A site built from both strands and helices poses two chemical problems: nonpolar side chains must be shielded from water, while any polar groups buried with them need new hydrogen-bond partners. Here the site belongs to a bacterial protein containing a transcription regulator TrmB N-terminal domain, and its partner is a 65-residue minibinder with two helices and an intervening strand. All structures and outcomes below are computed, not measured.

Target sequence: MENVKRILAAINIPVPAQAIYVSLLEKGRATARTLALRTGITRTSIYDQVKILRDKGLVTELSVEGKTFFEASDVRQLSALLDEQLEKLTVQKKFLSQNLSSLAQKTRSAQPKVRFFEGQEGVRQLLKDLLWYDDIALHIYWPYEQMLNFLGKEFLLWFSARRAAHGISIQTIWGARPKKVTKNIFIDDGPDVERRILESQQPSPMGYVIYENKVAFISSQKESFGFIVESTEFVALQQMQFDILWKAARKK

Starting binder: MKTEREREVDLLVELQSFALKRAFAFLRAAVKRKRRKSGSRDRSYEIELDPDEIAELLRLVRLVR

Each design mutates the incumbent, the best binder so far. Residues numbered up to 65 are the binder's, and those above 100 are the target's.

The Lys2Arg/Gln16Asp variant shows essentially unchanged predicted binding and is set aside. Position 2 still rests against target Gln201. In the first helix, the shorter Asp16 keeps Leu245 but no longer reaches Tyr208.

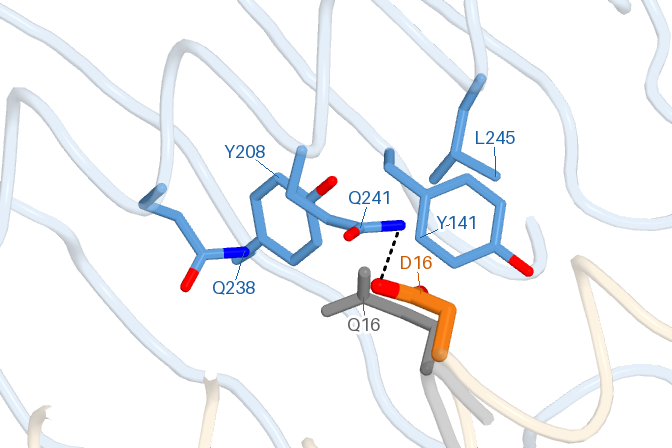
Gln16Asp, with the old side chain gray, the new one orange, and target residues including Tyr208 and Leu245 blue. Dashes in these pictures mark polar contacts in a single prediction; the discussion ignores those that don't recur across predictions.

Ala23Met/Arg65Glu improves predicted affinity and becomes the incumbent. Ala23, in the first helix, has no steady partner, whereas methionine reaches target Phe217 and Phe234. Neither terminal residue makes a lasting contact, so filling space beside these rings is the likelier cause, though it is not tested alone.

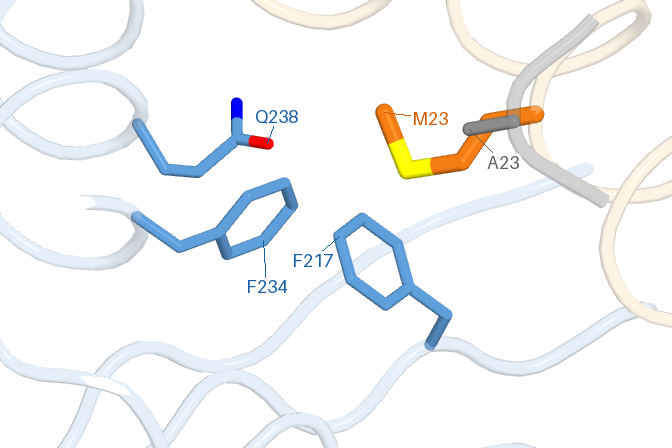
Ala23Met with target Phe217, Phe234 and Gln238.

According to the prediction, Val13Ser/Glu14Met/Leu20Ile/Phe24Tyr binds worse than the incumbent. Along the first helix, Ser13 and Tyr24 gain hydrogen bonds to target Ser200 and Glu223, but position 13 loses Leu198, and both 20 and 24 lose Phe217. Position 14 stays out of contact. The new bonds apparently cannot repay the lost nonpolar packing.

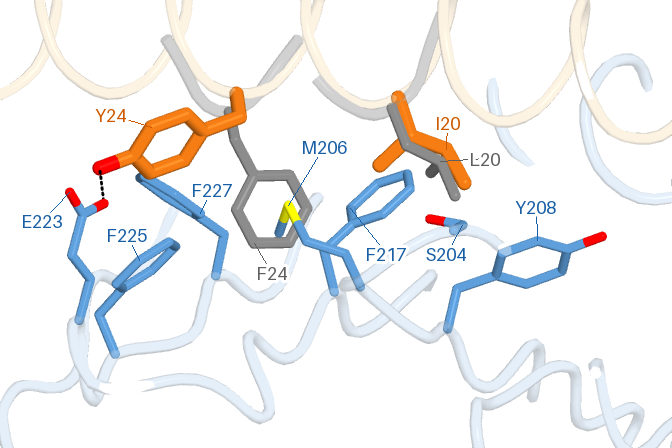
Phe24Tyr and Leu20Ile with target Met206, Phe217 and Glu223.

The Gln16Asp/Phe24Tyr/Ser44Phe/Leu49Phe variant shows poorer predicted binding. Asp16 gives up target Tyr141 and a hydrogen bond to Tyr208, while Tyr24 loses Phe217, Ile218 and Phe227. Phe44 adds Gln125 and Phe49 keeps Val114, so the contacts point to the first helix without isolating a cause.

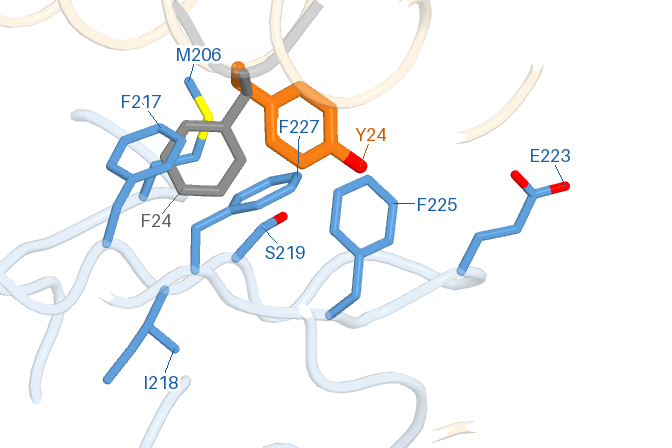
Phe24Tyr with target Phe217, Phe225 and Phe227.

Ser44Ile raises predicted affinity and is carried forward. This strand position lies against target Phe117 before and after. Isoleucine offers the ring more nonpolar surface, and its branched side chain favors strand geometry; either could explain the gain.

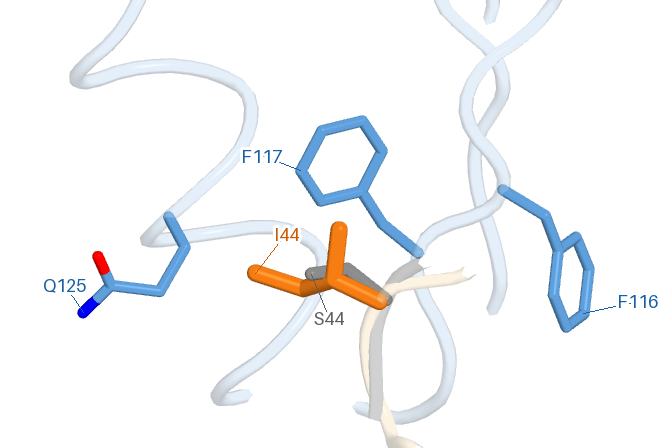
Ser44Ile with target Phe116, Phe117 and Gln125.

Arg5Glu/Phe24Lys/Leu27Phe/Leu49Asn is predicted to bind far worse than the incumbent. The binder cannot be placed reliably, so only the old contacts offer clues. Arg5 bonds to the backbone of target Ala248, Phe24 sits among Met206, Phe217 and Phe225, and both leucines touch Val114. Putting a charge and an amide into nonpolar surroundings is plausibly costly.

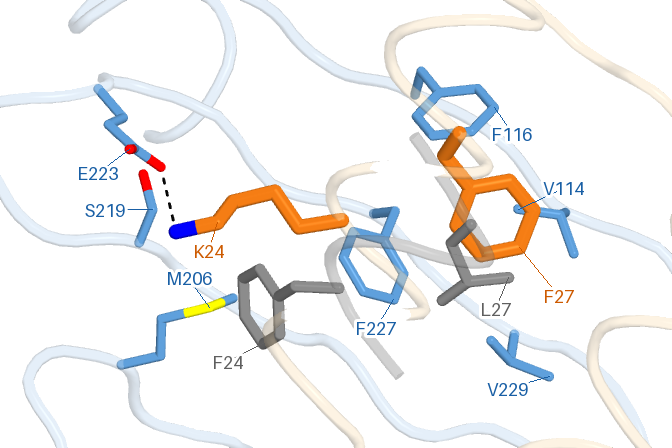
Phe24Lys and Leu27Phe with target Val114, Met206 and Phe227.

The Phe24Met variant shows about the same computed binding, so phenylalanine stays. Methionine retains the ring's partners and also touches target Phe227, suggesting that this pocket needs a fitting hydrophobic group but not necessarily an aromatic one.

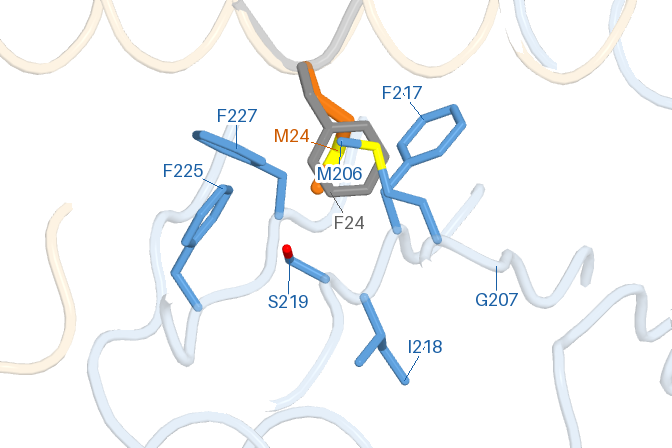
Phe24Met with target Met206, Phe217 and Phe227.

Leu49Ile weakens predicted affinity. This loop residue keeps its backbone hydrogen bond to target Pro112 and its contact with Val114, and even adds packing against the proline. Distant Asp10 loses its bonds to Ser200 and Gln201, but the local contacts do not explain the decline.

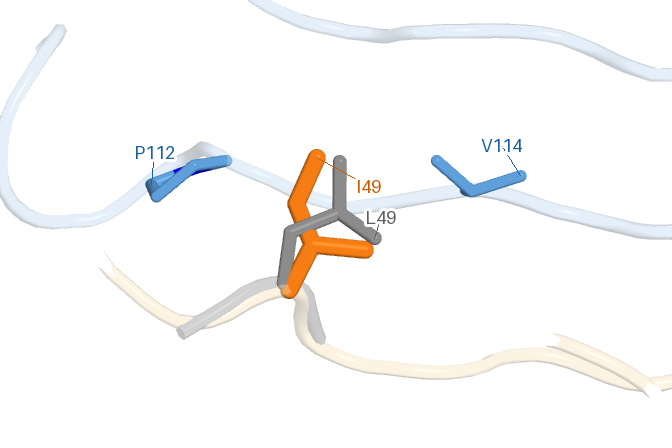
Leu49Ile with target Pro112 and Val114.

By prediction, Lys2Phe binds much like the incumbent and is not kept. The ring leans on target Gln201 as lysine does, so the charge at this end of the binder seems to matter little.

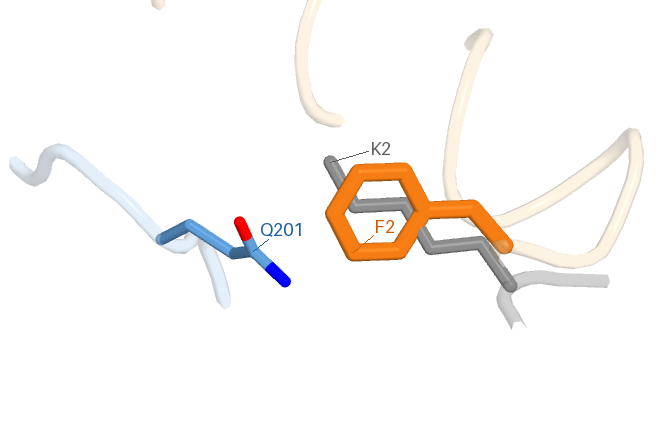
Lys2Phe with target Gln201.

The Lys2Arg/Val9Ile/Asp10Ile/Leu57Ile variant shows far poorer predicted binding. Ile10 cannot reproduce aspartate's hydrogen bonds to target Ser200 and Gln201. Ile9 gains Ala248, but Arg5 loses its bond to that residue, and in the second helix Ile57 loses Val229. Several losses probably add up.

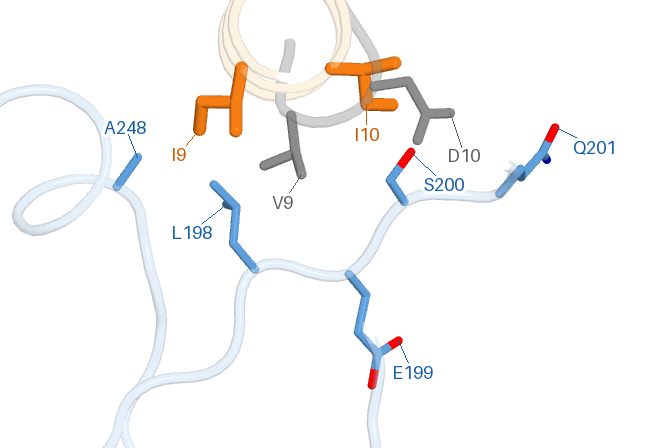
Val9Ile and Asp10Ile with target Leu198, Ser200, Gln201 and Ala248.

Lys2Leu leaves predicted affinity about where it is, and lysine remains. Leucine only grazes target Gln201, where lysine packs against it, again suggesting a peripheral position.

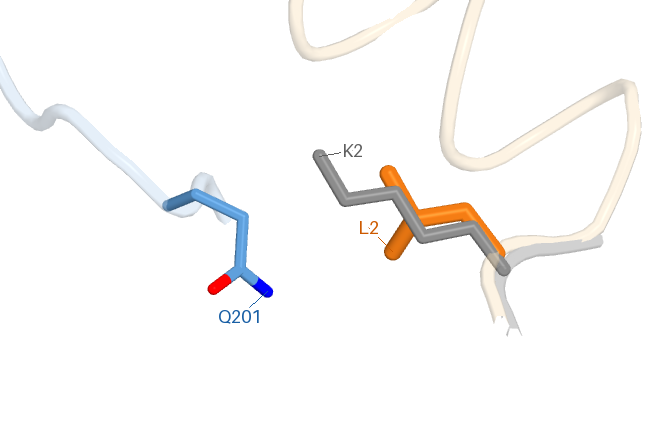
Lys2Leu with target Gln201.

As modelled, Val64Tyr/Glu65Leu binds about as well as the incumbent and is not adopted. Leu65 settles onto target Leu237, Met240 and Gln241, on a helix that glutamate hardly reaches, while Tyr64 largely surrenders valine's contact with Gln241. The effects may cancel, or both may be small.

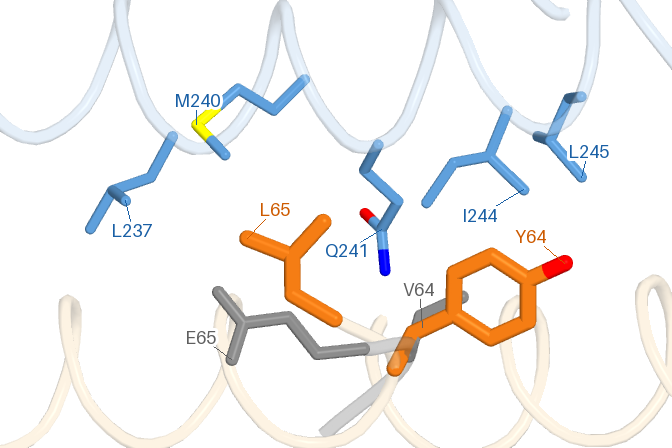
Glu65Leu and Val64Tyr with target Leu237, Met240 and Gln241.

The Arg43Trp variant shows poorer computed binding. Just before the binder's strand, tryptophan preserves the backbone bond to target Glu118 and contacts with Glu121 and Gly122, but stops packing against Glu118. A flexible, positive side chain probably suits this acidic patch better.

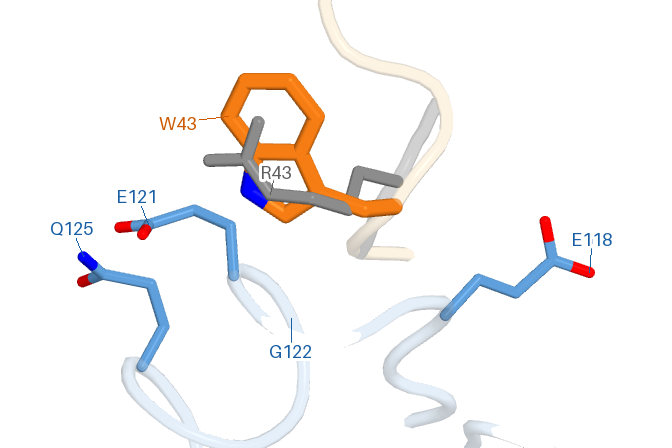
Arg43Trp with target Glu118, Glu121 and Gly122.

Glu48Asn has little effect on predicted affinity and is dropped. This strand residue exchanges a hydrogen bond to target Ser109 for packing against Gln111, apparently an even trade.

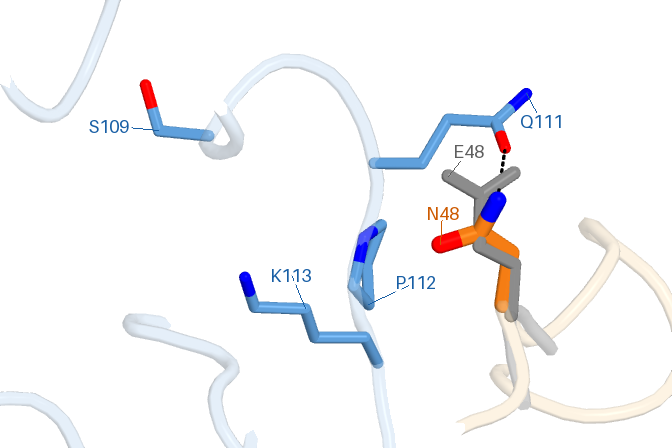
Glu48Asn with target Ser109 and Gln111.

According to the prediction, Arg62Met binds much as the incumbent does, so arginine stays in the second helix. Methionine keeps target Leu237 but forfeits a salt bridge to Glu233. Ion pairs compete with hydration, which may be why this one seems dispensable.

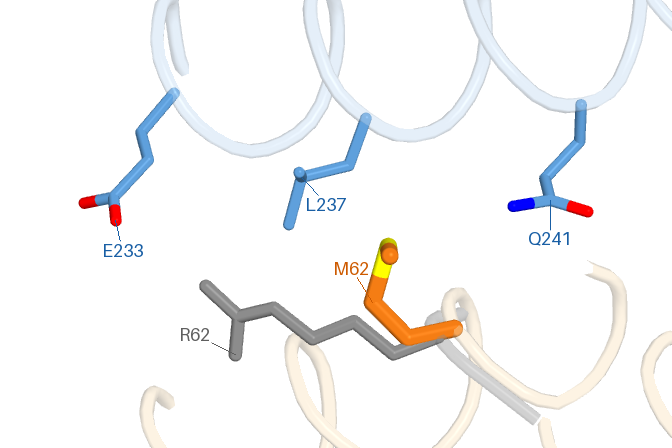
Arg62Met with target Glu233 and Leu237.

The Ile47Thr variant shows better predicted binding and becomes the incumbent. Threonine keeps the strand's backbone bond to target Val114 but loses side-chain packing there, while Leu49 gains packing against Pro112 and Lys113. A smaller strand-favoring residue may let the adjoining loop settle. The explanation is tentative, since Leu27 also loses Val114 and Asp10 loses its hydrogen bonds.

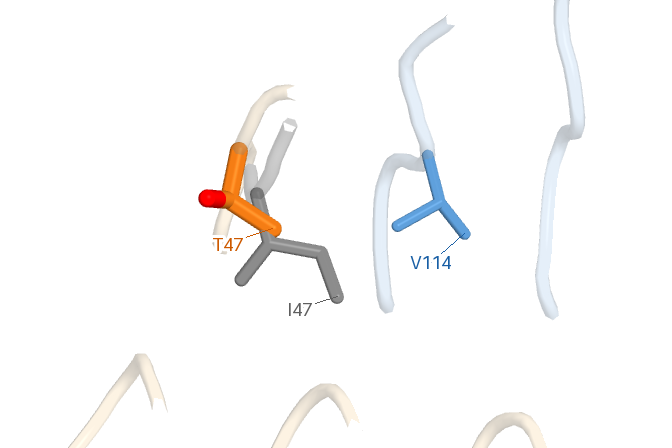
Ile47Thr with target Val114.

Phe24Leu/Ile54Leu/Val61Arg/Glu65Leu improves predicted affinity, and all four mutations are kept. Leu24 touches less than phenylalanine but holds target Met206, Phe217 and Phe227, and position 54 still meets Pro112. Arg61 preserves valine's packing while adding Gln241 and a hydrogen bond to Gln238. Leu65 gives the previously unengaged terminus contacts with Met240 and Gln241. Fuller coverage of this target helix is a plausible cause, though no single mutation can be credited.

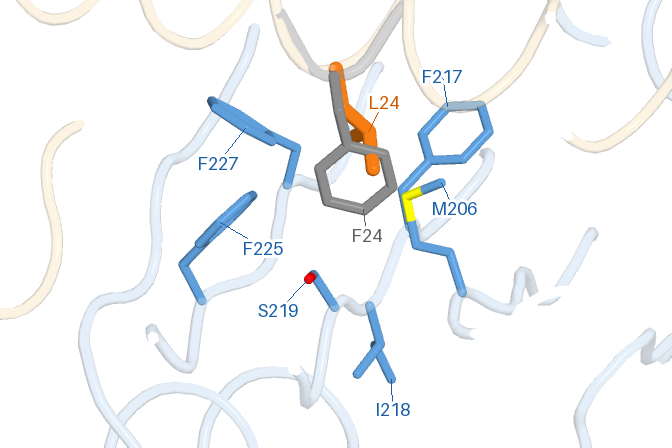
Phe24Leu with target Met206, Phe217 and Phe227.

Tyr45Phe/Val64Ala is predicted to bind about the same as the incumbent, which stands. Position 45 bonds to target Phe116 through its backbone, which needs no hydroxyl group, and Ala64 gives up only a glancing contact with Gln241.

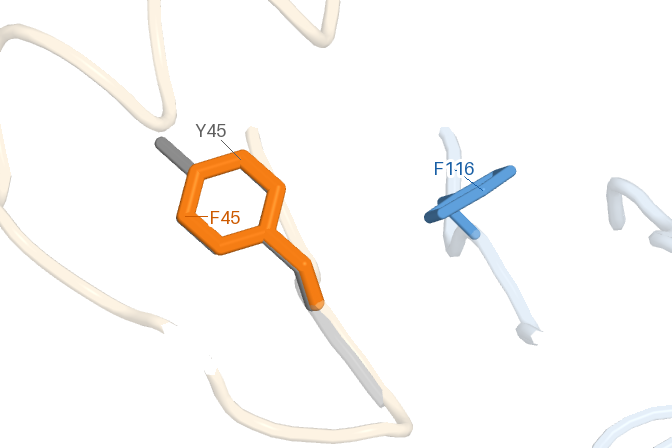
Tyr45Phe with target Phe116.

The best design overall carries Ala23Met/Phe24Leu/Ser44Ile/Ile47Thr/Ile54Leu/Val61Arg/Arg65Leu. It is predicted to bind far better than the starting binder, with a confidently modelled interface.

Final binder: MKTEREREVDLLVELQSFALKRMLAFLRAAVKRKRRKSGSRDRIYETELDPDELAELLRLRRLVL

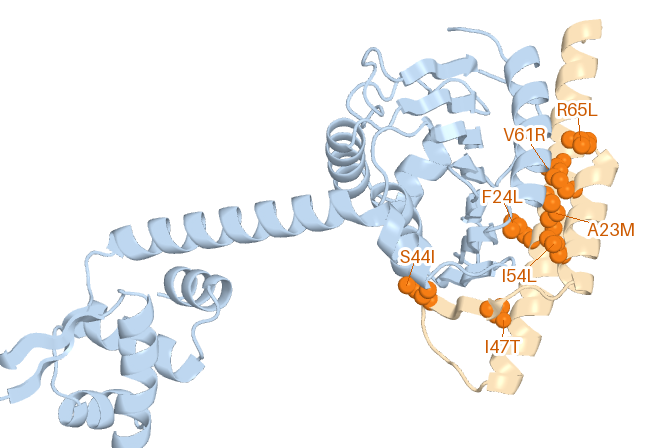
The final complex, with the target pale blue, the binder pale orange, and side chains that differ from the start as orange spheres.

The predictions favor a binder that engages this target in three ways. First, helix positions 20, 23, 24 and 27 present hydrophobic side chains to the surface around target Met206, Phe217, Phe227 and Phe234. Methionine supplies reach at 23, and 24 accommodates phenylalanine, methionine or leucine. Tyrosine and lysine at 24 appear only in poorer designs, albeit alongside other mutations.

Second, positions 43, 45, 47 and 49 pair their backbone with the target's, from Glu118 to Pro112. Single mutations along this stretch favor arginine over tryptophan at 43, isoleucine over serine at 44, threonine over isoleucine at 47, and leucine over isoleucine at 49. Greater hydrophobicity is thus no general recipe.

Third, the second helix and tail cover the target helix from Glu233 to Gln241, with leucines at 57, 58 and 65 and a long hydrogen-bonding side chain at 61. Changes at 2, 48 and 62 offer little predicted benefit. The combined mutations caution against trading nonpolar packing for polar contacts in the first helix, or disturbing Val9, Asp10 and Leu57 together.